Interviewer: We start with a nanobody against a phosphopantetheine-binding protein from Streptomyces gilvifuscus, each numbered sequentially along its chain.

The target: VFDSADAATQPGTEAEQLIADIWSEVLDLPGLDIHTNFFALGGHSLLATRIVSRLRAALNTDIPLALIFDNPTIHTMAIALEELLLETVAEPTAADGASIERTPS

The starting nanobody: QVQLVESGGGSAQPGGSLRLSCAVSGSSDRILNDGWFRQAPGKQRELVARIWIGFEVTNYADSVKGRFTISRDNGWNTVYLQSNSLKPEDSAVYYCNVGAQRSGTLEFNDYWGQGTQVTVSS

Modelled complex:
Amino acid sequence: VFDSADAATQPGTEAEQLIADIWSEVLDLPGLDIHTNFFALGGHSLLATRIVSRLRAALNTDIPLALIFDNPTIHTMAIALEELLLETVAEPTAADGASIERTPS
Amino acid sequence: QVQLVESGGGSAQPGGSLRLSCAVSGSSDRILNDGWFRQAPGKQRELVARIWIGFEVTNYADSVKGRFTISRDNGWNTVYLQSNSLKPEDSAVYYCNVGAQRSGTLEFNDYWGQGTQVTVSS
Repeated sequence: VFDSADAATQPGTEAEQLIADIWSEVLDLPGLDIHTNFFALGGHSLLATRIVSRLRAALNTDIPLALIFDNPTIHTMAIALEELLLETVAEPTAADGASIERTPS
Repeated sequence: QVQLVESGGGSAQPGGSLRLSCAVSGSSDRILNDGWFRQAPGKQRELVARIWIGFEVTNYADSVKGRFTISRDNGWNTVYLQSNSLKPEDSAVYYCNVGAQRSGTLEFNDYWGQGTQVTVSS
């Protein structure tokens, strides 16, 4: 089923839209298909770090770098992100170091 | 620029209730999330509750689940923390925190209130 895409599939949820906007900026690519693999778009670990950093800033919560590696499409990343938000408030014990104060200045 | 005005703190008896308010205003374009943190003397600041507005997701620290409720007033851009069944260990300075996006950009900033004291008698 997911193999049958004919044209670019646009974001359909708020999470997909946020992720798509961030991916577009970091990758410098407009009009991303939500089913396209990050690495097939030229993504690599430095760009993945930038994407996750932007998500952390947007959502004011810790987002693990593994999110994008384990869920390398906008669609799957959005699903994982929403599930993470439902669980995360109880989990700030992860090694997030900067936890409370995310403002650099 | 987002401006935050916190209110509703004060003293309570064990088992009592307080409703904290955070009125959000200013030149900021889009509020993405709002949260409440607290810090007791000698302890680290901890997240109490957060609401992700566009996702319609809320979450709570385990220590307050079932007792505290975060909510927002769509008409007045105000976020509330209804704090019920208060315990002495809930005594802390409570801070409102807002994550915002500057309109037309992917610049994300967070803002903090100055804090409001909650004191639950022991």

How does it sit?

Designer: Mostly against the target's helices. In CDR2, W52, F55 and V57 cover a hydrophobic patch around target L59, L81, L85 and L86. In CDR3, F108 rests on target L18, A57 and A58, with L106 against target D21 and E25. Binder N33 and N97 hydrogen-bond to target N60, in a loop. Every structure and binding effect here is calculated, with none measured.

Interviewer: What does N59→I do in CDR2?

Designer: It is predicted to improve binding, so this mutant becomes the incumbent. The asparagine hydrogen-bonded to the backbone of target L85 and L86 and touched V89. Isoleucine gives that up and packs against target L86 and T88. Nonpolar contact seems worth more here than hydrogen bonds that water can also supply.

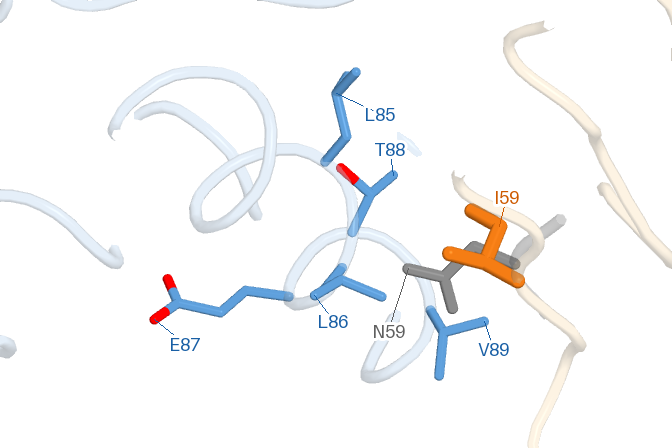
N59→I beside target L85, L86, T88 and V89, with the old side chain gray, the new one orange and the target's residues blue. These views use one predicted model apiece and draw its polar contacts as dashes; the description keeps to bonds found in a majority of the models.

Interviewer: And F108→I in CDR3?

Designer: The calculation strongly disfavors it. Phenylalanine lies among target L18, I22, A57 and A58, whereas the mutant yields no reliable pose. Isoleucine is hydrophobic too, but it is probably too short and too differently shaped to replace the ring.

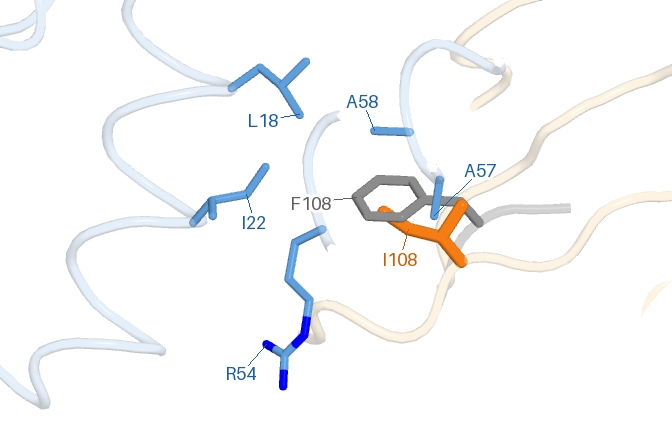
F108→I with target L18, I22, R54, A57 and A58.

Interviewer: How about L106→E, in the same loop?

Designer: It ranks far lower. Leucine packs against target D21, I22 and E25. Glutamate makes a salt bridge to target R54, but loses I22 and brings its negative charge close to E25, while binder I59 slips off target L86. Repulsion and lost packing likely outweigh the bridge.

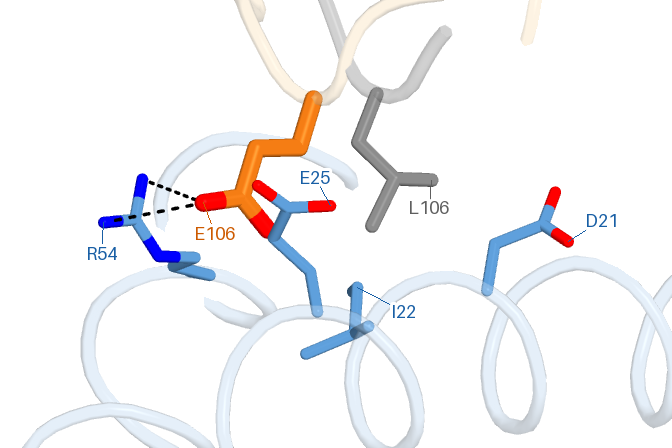
L106→E with target D21, I22, E25 and R54.

Interviewer: What happens with V57→Y in CDR2?

Designer: This is expected to be a much weaker binder. Valine fits against target E82, L85 and L86, and with tyrosine the complex cannot be placed with confidence. The space may suit only a compact side chain.

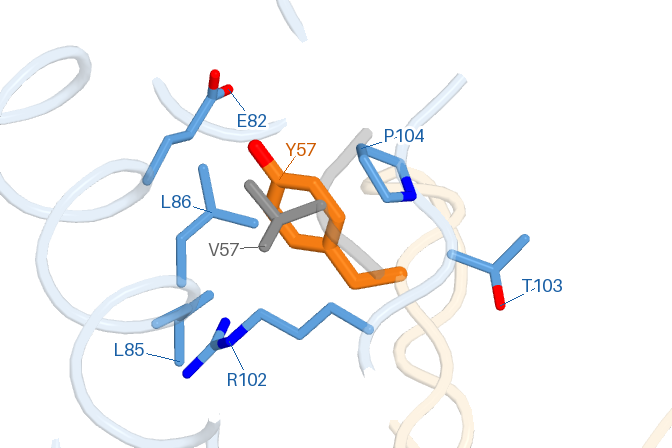
V57→Y with target E82, L85 and L86.

Interviewer: And W52→Y, also in CDR2?

Designer: It is predicted to impair binding severely. Tryptophan hydrogen-bonds to the backbone of target L59 and packs on L59, L85 and T88. Tyrosine keeps the leucines and bonds to target T61, but loses the backbone bond and T88. The pose moves, with binder I59 leaving target L86 and T88, and binder D110 releasing target N60. The indole appears to help position the wider interface.

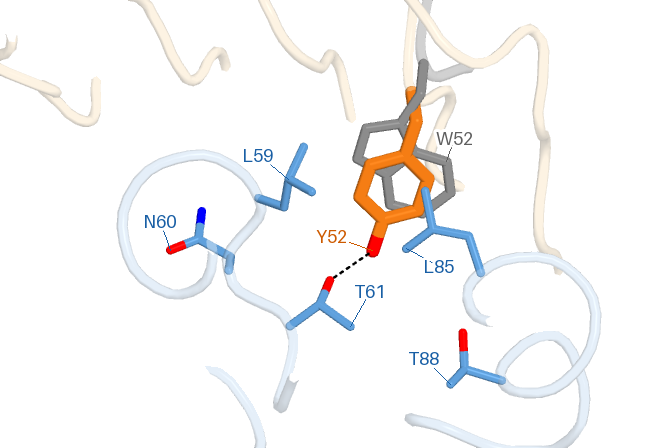
W52→Y with target L59, N60, T61, L85 and T88.

Interviewer: Returning to binder position 59, what of I59→Y?

Designer: That mutant ranks far below the incumbent. Tyrosine trades target L86 for V89 while keeping T88, the binder shifts, and its W52 loses target T88. The ring seems too long to settle where isoleucine does.

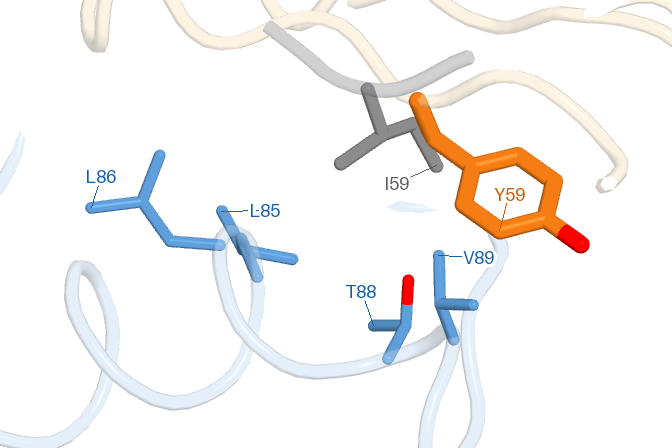
I59→Y with target L85, L86, T88 and V89.

Interviewer: How does F108→Y fare?

Designer: It is heavily disfavored by the calculation. In an altered pose, the ring still meets target A57 and A58 but no longer L18 or I22. The only addition is a hydroxyl, which is presumably costly to bury against those nonpolar side chains.

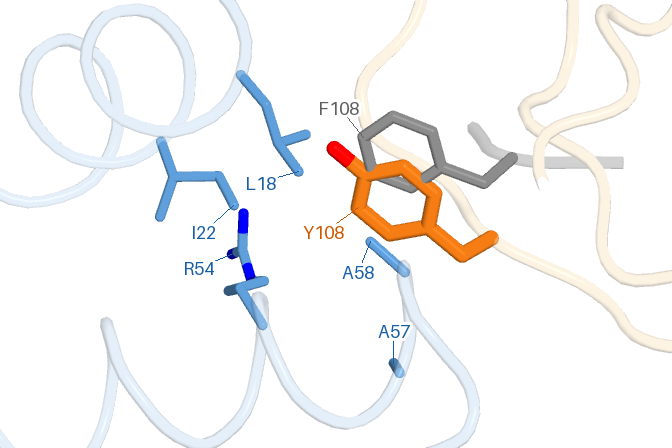
F108→Y with target L18, I22, R54, A57 and A58.

Interviewer: And W52→K?

Designer: A far weaker binder is expected. No dependable pose emerges to replace tryptophan's hold on target L59, L85 and T88. Lysine can donate hydrogen bonds, but a flexible, charged chain is probably a poor cover for leucines.

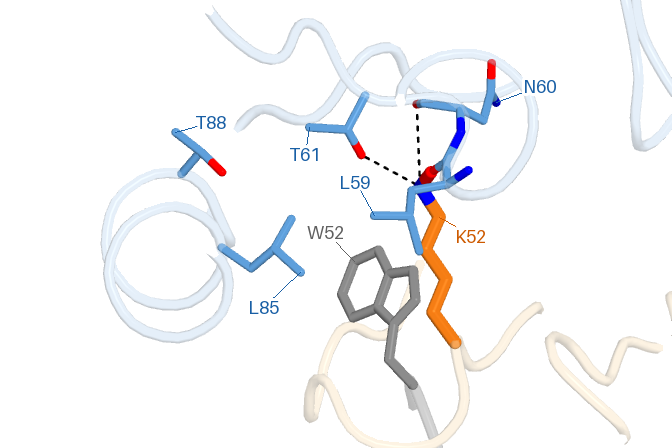
W52→K with target L59, N60, T61, L85 and T88.

Interviewer: What about D110→S in CDR3?

Designer: The calculation favors it, and it joins I59 in the new incumbent. Serine hydrogen-bonds to target N60, as aspartate did. The pose adjusts so that, in the binder's framework, F37 meets target E91 and P92 and R45 forms a salt bridge with E91. Shedding a negative charge may also help against this acidic target.

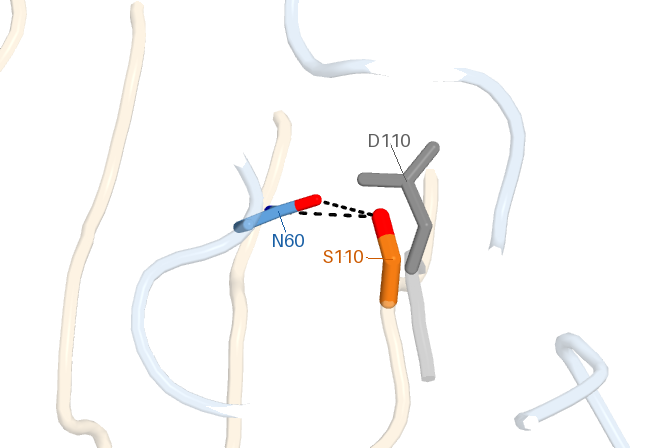
D110→S near target N60, with the old binder laid onto the new pose.

Interviewer: And F55→G in CDR2?

Designer: Binding is predicted to be greatly impaired. Phenylalanine sits among target A15, L59, L81, E82 and L85, while glycine makes no lasting contact. The binder repositions, bringing its I53 onto target E14, A15 and L59. However, binder G54 loses its backbone bond to target A15, N33 its bond to target N60, and W52 its contact with target T88. The ring looks like a central anchor.

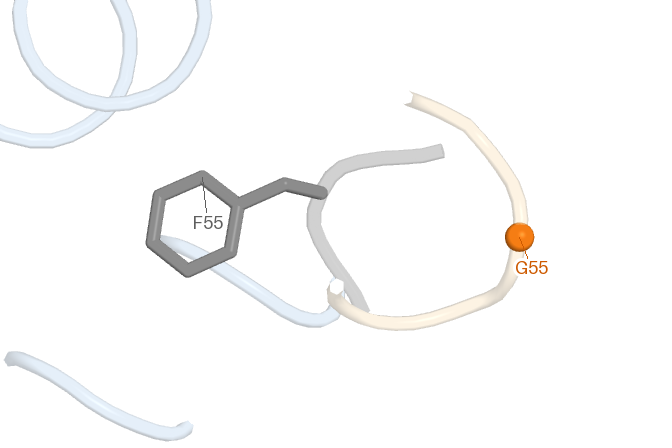
F55→G, with the old binder laid onto the new pose and no target residue near enough to draw.

Interviewer: Where does W52→F land?

Designer: It ranks lower. Phenylalanine keeps target L59 and L85, but misses T88 and has no donor for the L59 backbone. As the pose shifts, binder R50 bonds to that backbone and to target T61, and binder F37 leaves target E91. Taken together, the substitutions here suggest that both tryptophan's breadth and its ring NH matter.

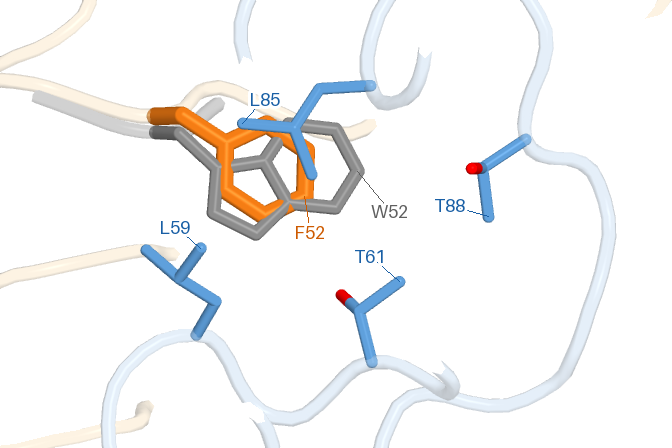
W52→F with target L59, T61, L85 and T88.

Interviewer: What comes of G54→L in CDR2?

Designer: It is expected to be a stronger binder, and becomes the incumbent, retaining I59 and S110. Glycine offered just a backbone hydrogen bond to target A15. Leucine preserves it and adds packing against target E14 and L18. Binder L32 loses its packing on target A58, and the R45 bridge to target E91 goes, but the newly covered surface apparently more than compensates.

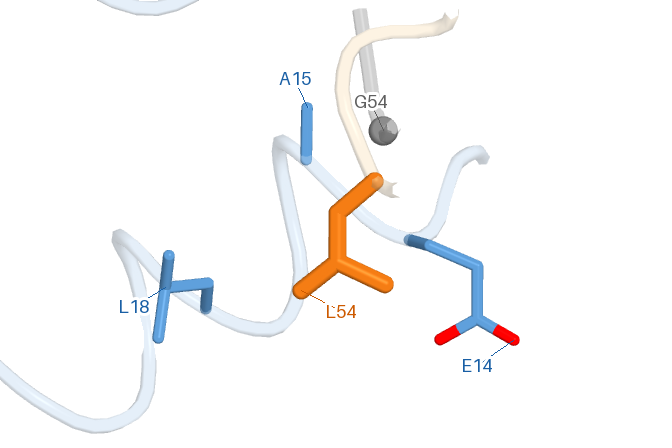
G54→L with target E14, A15 and L18.

Interviewer: And E107→D in CDR3?

Designer: It ranks about level, so the incumbent stays. Neither side chain touches the target consistently, and the charge is unchanged. Binder R50 picks up a hydrogen bond to target T61, with no evident benefit.

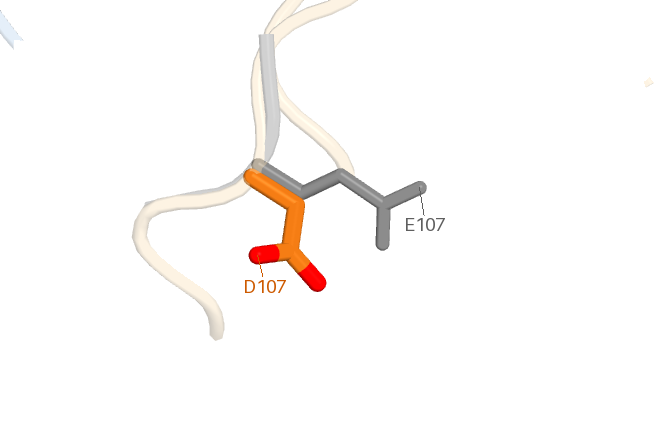
E107→D, with no target residue near enough to draw.

Interviewer: What does R50→Y do in CDR2?

Designer: Predicted binding is essentially unchanged, and it is not adopted. Arginine bonds to the backbone of target N60, and tyrosine also bonds to that residue. In a shifted pose, binder L32 regains target A58 and W52 bonds to target T61, while binder N33 and S110 release target N60. The gains and losses seem to cancel.

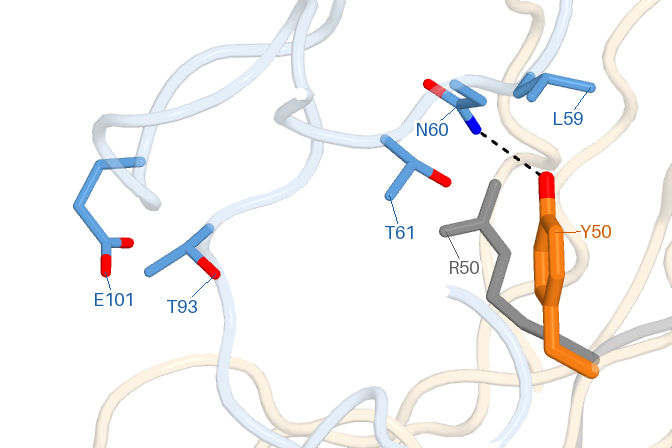
R50→Y with target L59, N60 and T61.

Interviewer: How does I59→F compare?

Designer: The calculation disfavors it. Phenylalanine touches target V89 in place of L86 and T88, and binder S110 loses its bond to target N60. Both aromatics tried here miss L86, which suggests that isoleucine's shape matters as well as its hydrophobicity.

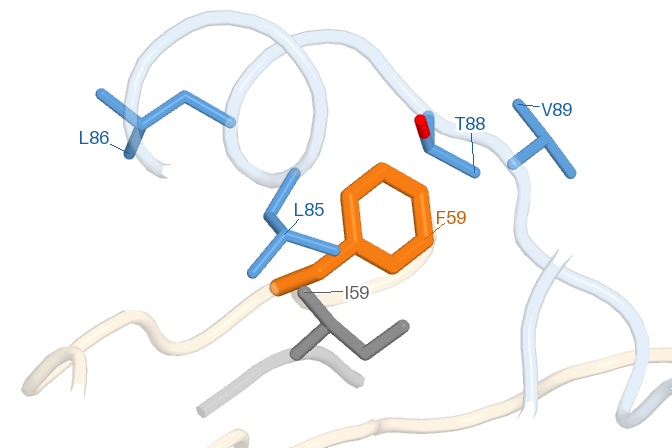
I59→F with target L85, L86, T88 and V89.

Interviewer: And S110→T?

Designer: The calculation is indifferent, and serine stays. Threonine only grazes target N60 where serine hydrogen-bonds to it. That bond therefore looks dispensable, and being small and uncharged may count for more.

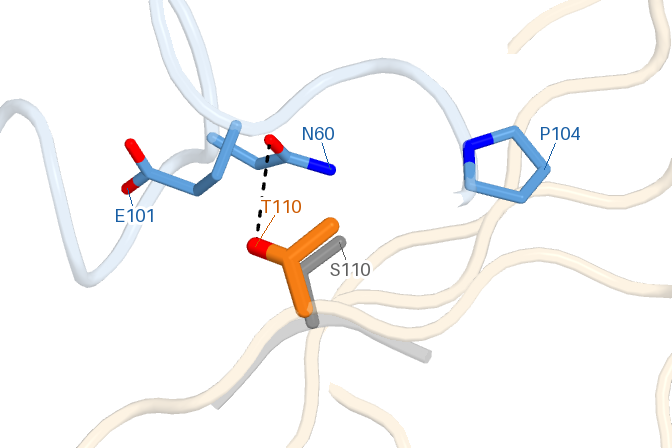
S110→T with target N60, E101 and P104.

Interviewer: What about L32→F in CDR1?

Designer: It ranks much lower. Leucine only brushes target A58, and phenylalanine finds no stable contact, while binder F108 loses target I22. The larger ring may disturb CDR3's packing, but these contacts do not fully explain so large a drop.

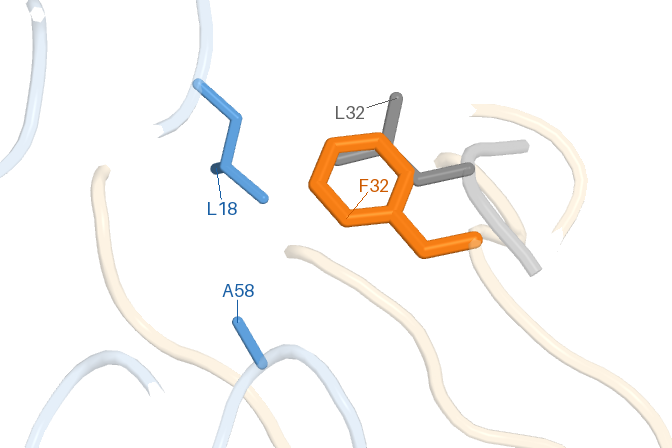
L32→F with target L18 and A58.

Interviewer: And its neighbor, N33→W?

Designer: That is predicted to impair binding. Asparagine hydrogen-bonds to target N60 and the backbone of A58. Tryptophan keeps the A58 bond and packs on target L59 and N60, but no longer bonds to N60. The pose shifts, binder R50 and N97 lose their bonds to N60 too, and binder I59 leaves target T88. Bulk here seems to break up the polar network.

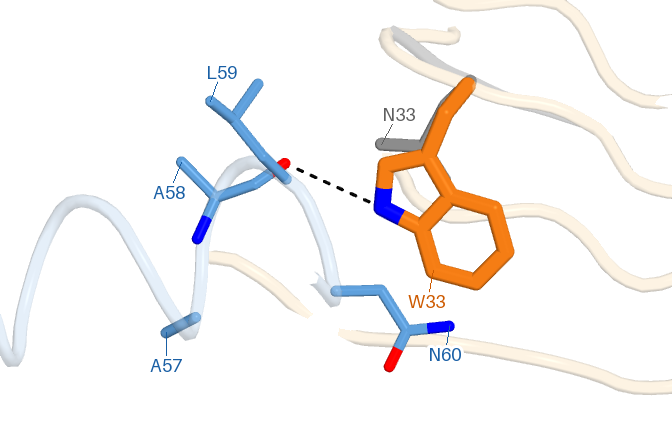
N33→W with target A57, A58, L59 and N60.

Interviewer: Which design ranks highest overall?

Designer: The one carrying N59→I, D110→S and G54→L. It ranks far above the start, and its modelled interface is confident.

Its sequence: QVQLVESGGGSAQPGGSLRLSCAVSGSSDRILNDGWFRQAPGKQRELVARIWILFEVTIYADSVKGRFTISRDNGWNTVYLQSNSLKPEDSAVYYCNVGAQRSGTLEFNSYWGQGTQVTVSS

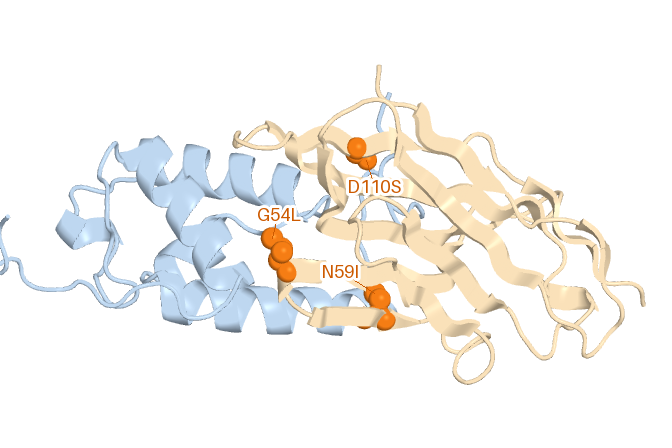
The whole final complex, target pale blue and binder pale orange, with side chains that differ from the start as orange spheres.

Interviewer: So what does this target want from a binder?

Designer: The predictions favor closely fitted hydrophobic side chains on its helices. The apparent anchors are binder W52, which covers target L59 and L85 and bonds to the L59 backbone; F55, among target A15, L59, L81 and L85; and F108, against target L18, I22, A57 and A58. Around them, aliphatic residues are favored: L54 by target E14 and L18, V57 and I59 along target L85 to T88, and L106 over target I22.

At target N60, the predictions favor polar partners, with a compact asparagine at binder position 33 and a small uncharged residue at 110. Binder position 50 tolerates arginine or tyrosine, and 107 either acid. They argue against shrinking the anchors, adding a hydroxyl to F108, putting aromatic rings at binder positions 32, 33, 57 or 59, and placing a negative charge beside target E25.